# Tuning a minibinder against an anti-sigma factor antagonist

Our target is an anti-sigma factor antagonist from Desulfatirhabdium butyrativorans. The site is a mostly helical surface, where a hydrophobic patch is bordered by serines and positively charged side chains.

Here is the target: MRIDTRKSDDLLIITPLDNRIDASIAPDFKGHMLNWIHEGNSRILLDLYHVEFIDSSGLSVLVSTLKALAGRGELMLCSICETVMNLFRLTRMDRIFKIYPSVEEALKVIKENHQKE

And here is our starting binder, 94 residues long: QEEAEISAAIISEAWMRKFKYAFDALIEALTEGMSKERIAEIYEEILEALEEVAEEADDGDEDRSEIARRFADAVSDILEEHGIDFSAWDFVSQ

Folding the sequences together gives this model.
Amino acid sequence: MRIDTRKSDDLLIITPLDNRIDASIAPDFKGHMLNWIHEGNSRILLDLYHVEFIDSSGLSVLVSTLKALAGRGELMLCSICETVMNLFRLTRMDRIFKIYPSVEEALKVIKENHQKE
Amino acid sequence: QEEAEISAAIISEAWMRKFKYAFDALIEALTEGMSKERIAEIYEEILEALEEVAEEADDGDEDRSEIARRFADAVSDILEEHGIDFSAWDFVSQ
Repeated sequence: MRIDTRKSDDLLIITPLDNRIDASIAPDFKGHMLNWIHEGNSRILLDLYHVEFIDSSGLSVLVSTLKALAGRGELMLCSICETVMNLFRLTRMDRIFKIYPSVEEALKVIKENHQKE
Repeated sequence: QEEAEISAAIISEAWMRKFKYAFDALIEALTEGMSKERIAEIYEEILEALEEVAEEADDGDEDRSEIARRFADAVSDILEEHGIDFSAWDFVSQ
């Protein structure tokens, strides 16, 4: 799979370039996510701007990443299209993940919280 | 092609709506103090069970009622193992 990354302070921003996160790429996606966590990235913003579809395998990667960061970091999501957001609402993953409308809105909140510390 | 659509139908919005109450039970547990890590573990187990059932459905003539029953059994067992009192059977058989 194709992935862009960039870093802003201690935040790793990950942008998958594929339109679908399904069983065909989910193992590769999971491998990348776990490797980034092992490299010491504990604050991750996943920008789903290009993603139009996620199946149960794709959801499993997100949940596994959330679990891997539990107690030591944070997974945040942004730019989720309405089709994928409907799946999140049905599975109540909208209550589990921190979700922002866009990468710009996520960065505003993250920078504001950092200044309050 | 049509087999891929059958697999997608298992995870479709209509299918997931039948199990909405199981997901609601997870959020209630989170609200009552279950850790986010435990909740993520339970989600992981449920999604793994769904994927396993979807793979078996792709293999052929599996009756959709039987597929739903096996997933309901798996979800009920997973939730009970983690101390969440829920039976997916009440919602699947409708």

The binder meets the site with its first two helices. Every structure and change in binding here is computed, not measured. Each mutant is built on the best design so far, the incumbent, and its mutations carry forward only if it takes that place.

## 1. I11P, K20I, Y43D

With I11P, K20I and Y43D, this binder is predicted to grip the target far worse. Binder Y43, on helix 2, nestles among target V63, T91, M93 and I96 and hydrogen-bonds to the backbone of T91, while I11 and K20 only graze the target. The mutant cannot be docked reliably. Losing the ring could explain that, but so could a proline in helix 1.

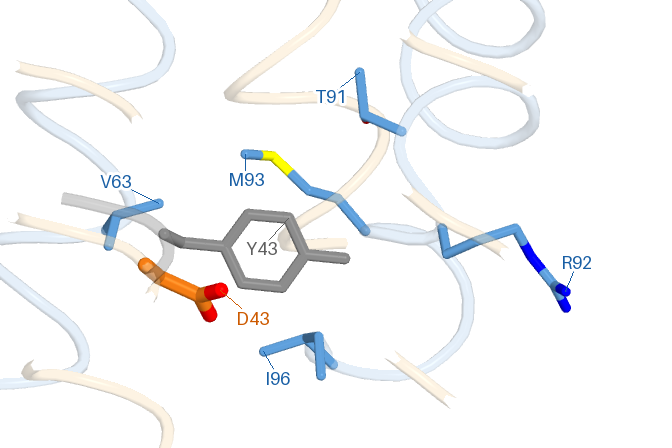
Y43D overlaid on the incumbent's pose near target V63, T91 and M93, with the old side chain gray, the new one orange and target residues blue. These views use one predicted model apiece and draw its polar contacts as dashes; the text follows the consensus of the predictions, so the two can differ.

## 2. L30I

Predicted binding under L30I is impaired. Binder L30, on helix 1, only brushes target R95 and I96, yet its isomer leaves the binding mode uncertain. Perhaps branching closer to the backbone disturbs local packing.

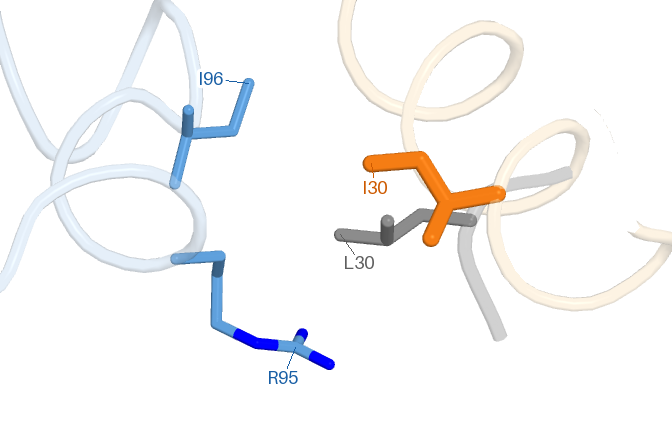
L30I beside target R95 and I96.

## 3. E37A, L47M, E51Y

Our computed annotation for E37A, L47M and E51Y is strongly affinity-reducing. Along binder helix 2, E37 rests on target A70, L47 lies against target L59 and S60, and E51 hydrogen-bonds to target S57. With all three changed, no convincing complex emerges, and we cannot apportion blame.

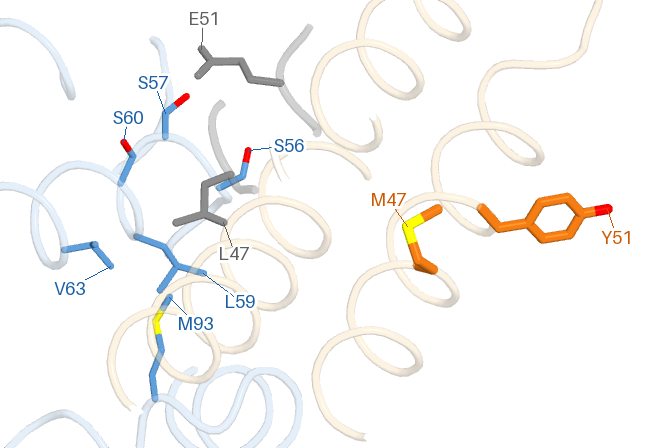
L47M and E51Y overlaid on the incumbent's pose near target S57, L59 and S60.

## 4. L47F

In silico, L47F should raise affinity for the target. Phenylalanine keeps leucine's contacts with target L59 and S60 and also reaches S56, V63 and M93. Nearby, binder E51 gains a hydrogen bond to the backbone of target S57. The larger ring plausibly fills space that leucine leaves open, and this mutant becomes the incumbent.

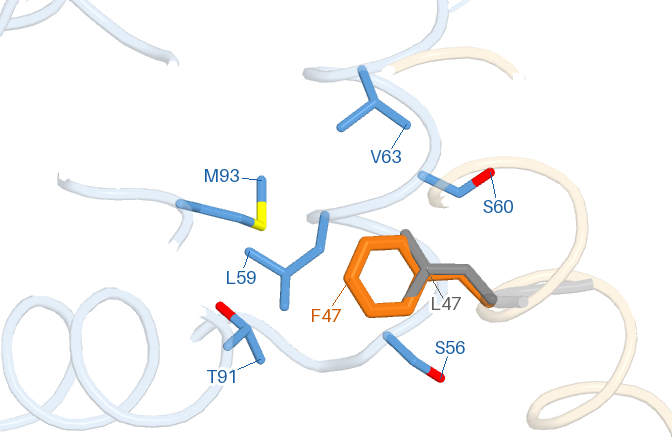
L47F among target S56, L59, S60, V63 and M93.

## 5. R17K, Y43F, E51R

With R17K, Y43F and E51R, we expect a far weaker grip. Binder R17 leans on target L90, Y43 bonds to the target backbone, and E51 bonds to target S56 and S57, despite the like charge of target D55 nearby. The mutant has no dependable placement, and any of these changes could be responsible.

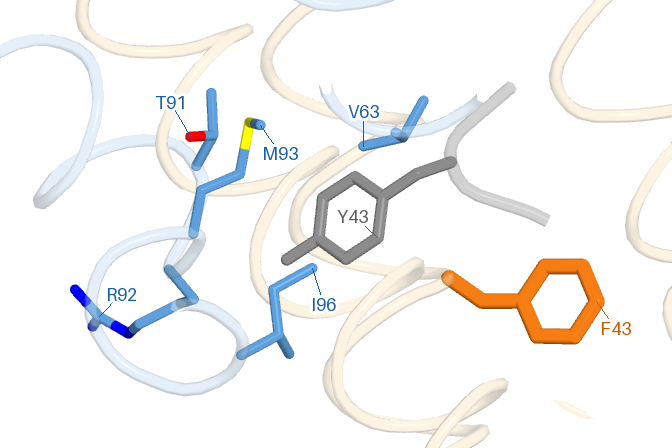
Y43F overlaid on the incumbent's pose near target T91 and M93.

## 6. E13K, E41P, Y43F

Under E13K, E41P and Y43F, modelled binding is severely impaired. Binder E13 skims target L90, and E41 lies against target K67. Proline may distort helix 2 just as binder position 43 loses its hydroxyl, but without a credible complex we cannot separate these effects.

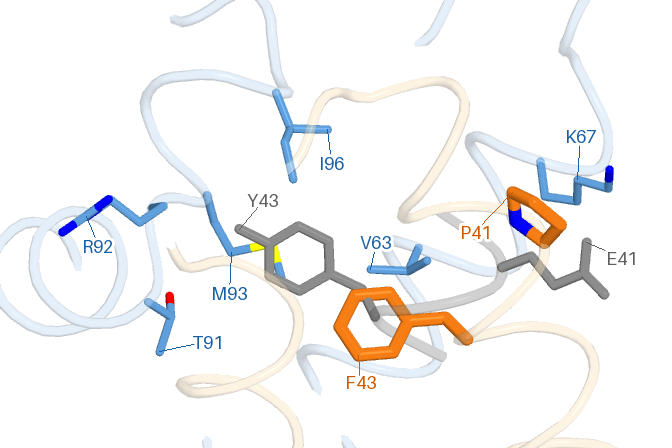
Y43F and E41P with target V63, K67 and T91.

## 7. E13V, F23R, E44R

The prediction for E13V, F23R and E44R is sharply affinity-reducing. Binder E13 is marginal, but F23 sits against target T91 and R92, and E44 makes a hydrogen bond to target S64 and a salt bridge to target K67. Both new arginines would face positive charges, so repulsion may be why no clear binding mode remains.

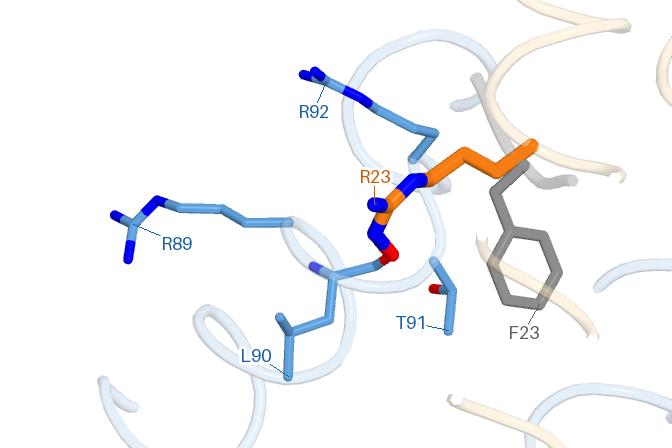
F23R near target L90, T91 and R92.

## 8. T31I, L50M, E51K

In silico, T31I, L50M and E51K should leave affinity about the same. Before and after, binder position 31 grazes target R95 and position 50 rests on target S56. Binder K51 gives up glutamate's hydrogen bonds to target S56 and S57, a loss perhaps offset by relieving repulsion from target D55. We keep the incumbent.

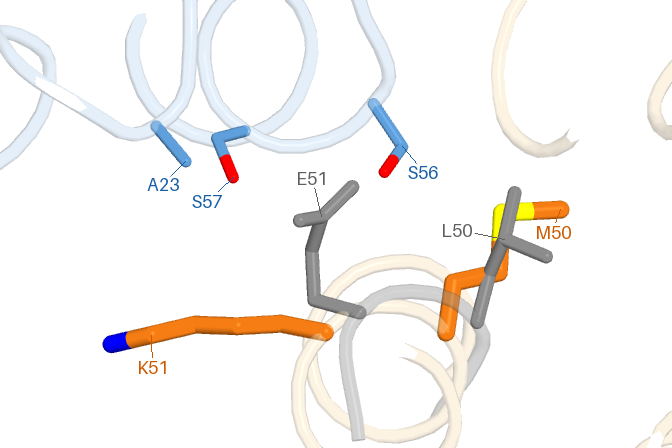
E51K and L50M near target S56 and S57.

## 9. E37D, F47L, L50R

With E37D, F47L and L50R, the modelled grip is far worse. Binder D37 still meets target A70, but L47 loses the ring's reach to target S56, V63 and M93, and binder R50 scarcely meets target S56. The whole binder shifts. This fits the value of F47, though the other mutations may add to the damage.

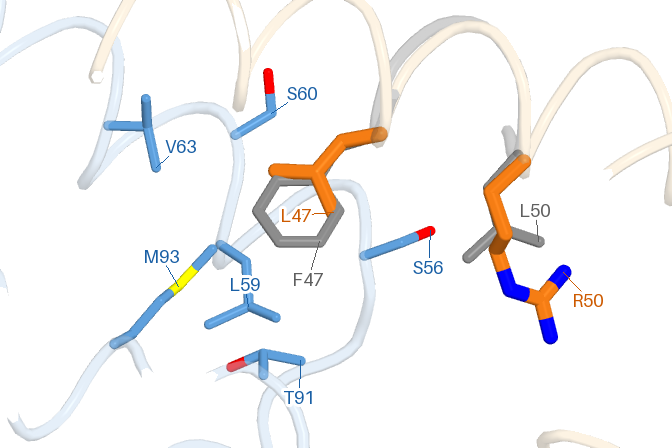
F47L and L50R with target S56, L59, V63 and M93.

## 10. Y43F

Predicted binding under Y43F alone is greatly impaired. Now we have isolated the hydroxyl: the ring remains, but it cannot hydrogen-bond to the backbone of target T91, and the binder no longer docks convincingly. I infer that this bond fixes the ring in its hydrophobic surroundings. Its loss could suffice to explain mutants 5 and 6.

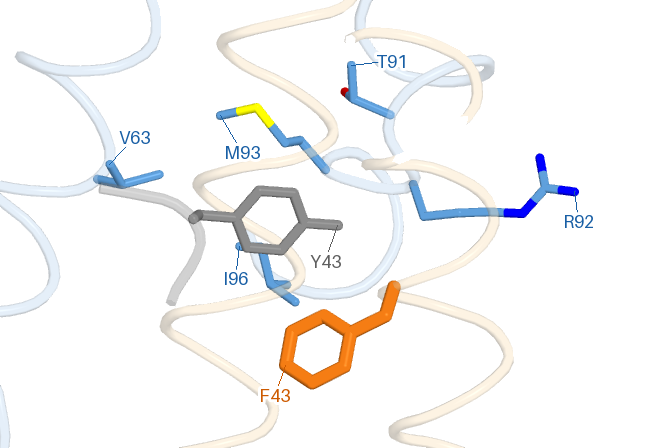
Y43F overlaid on the incumbent's pose among target V63, T91, M93 and I96.

## 11. L30K

We annotate L30K as strongly affinity-reducing in the model. Leucine's light touch on target R95 and I96 gives way to an uncertain complex. Lysine may both spoil hydrophobic packing and bring an unwelcome positive charge toward target R95.

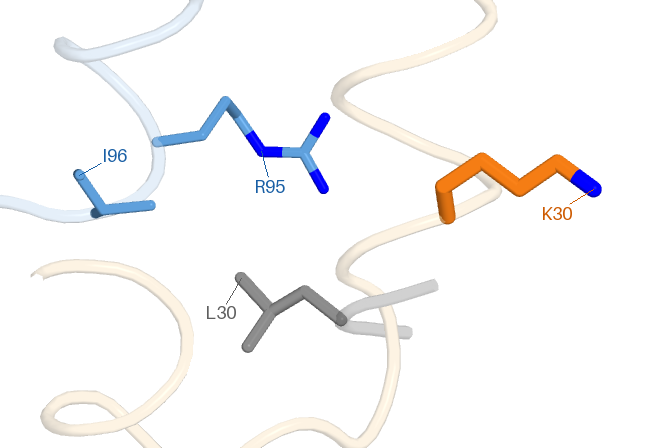
L30K overlaid on the incumbent's pose beside target R95 and I96.

## 12. L30V

In silico, L30V should lower affinity. The shorter valine keeps no lasting contact with the target. Isoleucine, lysine and valine all fall short here, which leucine's faint contacts hardly explain. Its shape may instead support the binder's own helix packing.

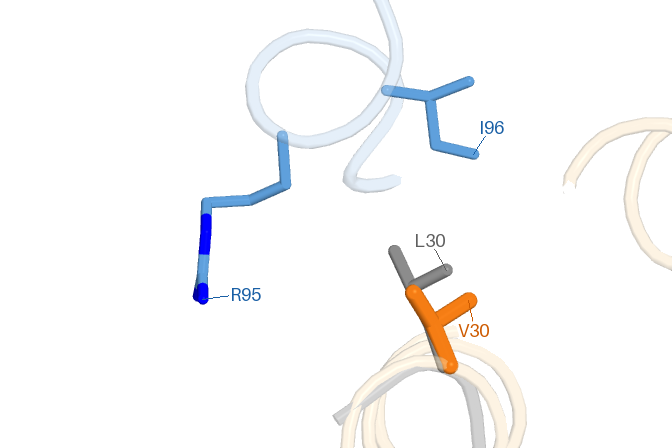
L30V beside target R95 and I96.

## 13. A9E, K20S, E55R

With A9E, K20S and E55R, this binder is predicted to grip better. Binder positions 9 and 55 have no persistent target contact before or after, while S20 now just brushes target R92. Elsewhere, binder A40 gains contact with target V63. Removing a lysine near target R92 might ease repulsion, but the contacts explain little. All three mutations enter the new incumbent.

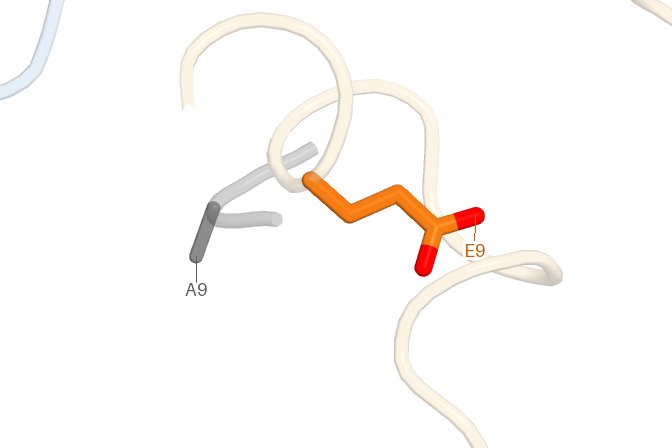
A9E, with the old binder overlaid on the new pose and no target residue close enough to draw.

## 14. E13F, A40H, Y43F

Under E13F, A40H and Y43F, computed binding is badly impaired. Binder E13 hardly reaches target L90, whereas A40 sits against target V63 and K67, where histidine may fit awkwardly. We get no trustworthy complex, and the missing tyrosine hydroxyl could account for that by itself.

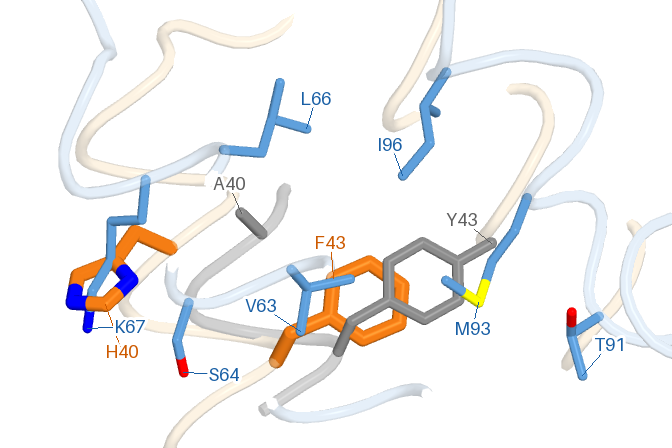
Y43F and A40H overlaid on the incumbent's pose near target V63, K67 and T91.

## 15. M16F, K36L, V75L

Our computed verdict on M16F, K36L and V75L is affinity-enhancing. On helix 1, binder F16 keeps methionine's contacts with target L87 and T91 and adds L59. On helix 2, binder position 36 trades a hydrogen bond to the backbone of target I96 for packing against target L66. Binder position 75, on helix 3, makes no stable target contact either way. Better hydrophobic coverage is a reasonable explanation, though no single mutation can claim it. This is our new incumbent.

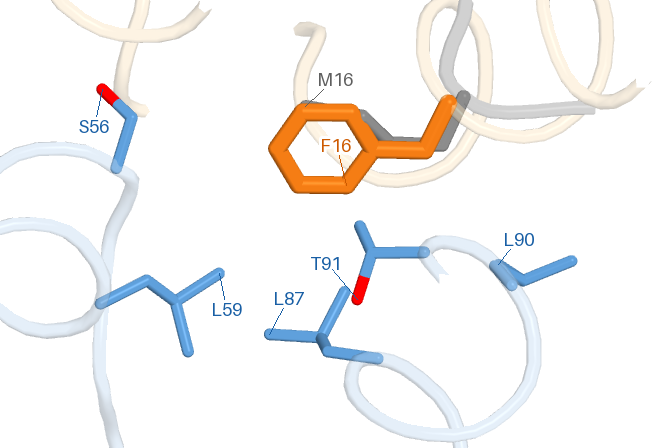
M16F with target L59, L87 and T91.

## 16. Y43F

In silico, Y43F should greatly lower this incumbent's affinity. Again the hydroxyl that bonds to target T91 is gone, and again the docking is unreliable. The added packing elsewhere apparently cannot replace it.

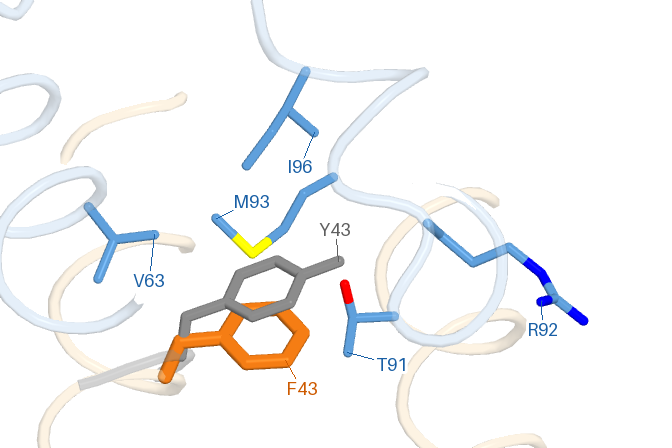
Y43F overlaid on the incumbent's pose near target V63, T91 and I96.

## 17. I27L, E41V, E44K

With I27L, E41V and E44K, the expected grip is far weaker. Binder I27 lies against target R92 and R95, E41 grazes target K67, and E44 pairs with that same lysine while bonding to target S64. The mutant finds no assured placement. Charge reversal at binder position 44 is a suspect, as in mutant 7, but neither mutant isolates it.

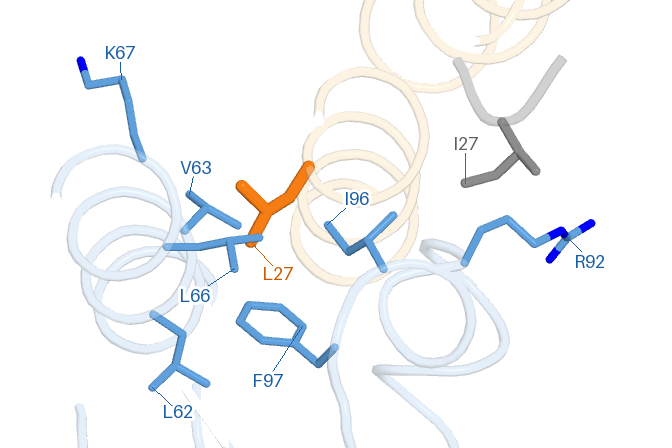
I27L overlaid on the incumbent's pose, with target L66, R92 and I96.

## 18. A40L

Predicted binding under A40L is essentially preserved. Leucine keeps alanine's contacts with target V63 and K67 and adds L66. Binder I27, E41 and E44 also gain packing, but binder L36 loses its hold on target L66. The two leucines may compete for one surface, and the incumbent stays.

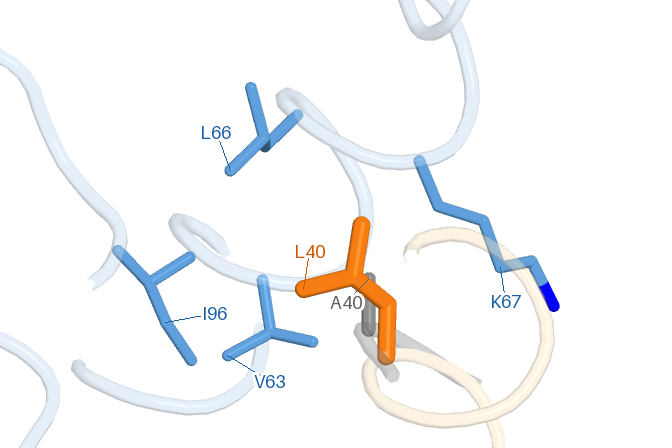
A40L among target V63, L66, K67 and I96.

## What this target wants

Our best design is mutant 15, carrying A9E, M16F, K20S, K36L, L47F, E55R and V75L. It is predicted to bind far better than the start, with a confidently modelled interface.

Here is its sequence: QEEAEISAEIISEAWFRKFSYAFDALIEALTEGMSLERIAEIYEEIFEALEEVAREADDGDEDRSEIARRFADALSDILEEHGIDFSAWDFVSQ

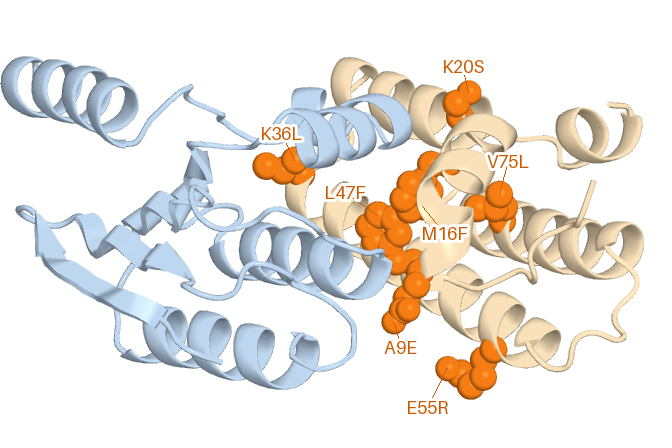
The final complex, with the target pale blue, the binder pale orange and side chains that differ from the start as orange spheres.

The predictions favor an aromatic center on the binder: tyrosine at 43, bonded to the backbone of target T91, and phenylalanine at 47, spanning target L59, V63 and M93. Binder F16 and L36 extend the hydrophobic coverage, though their support comes from a combined mutant.

Around that center, the favored design keeps binder F23 and I27 against target R92, and the acidic D24 and E44 opposite target R92 and K67, respectively. Binder position 30 prefers leucine among the residues tried, while 40, 50 and 51 tolerate some change.

Above all, the predictions argue against removing the Y43 hydroxyl or putting lysine at binder position 30. More tentatively, they discourage prolines in the contact helices and positive charges facing the target's basic rim.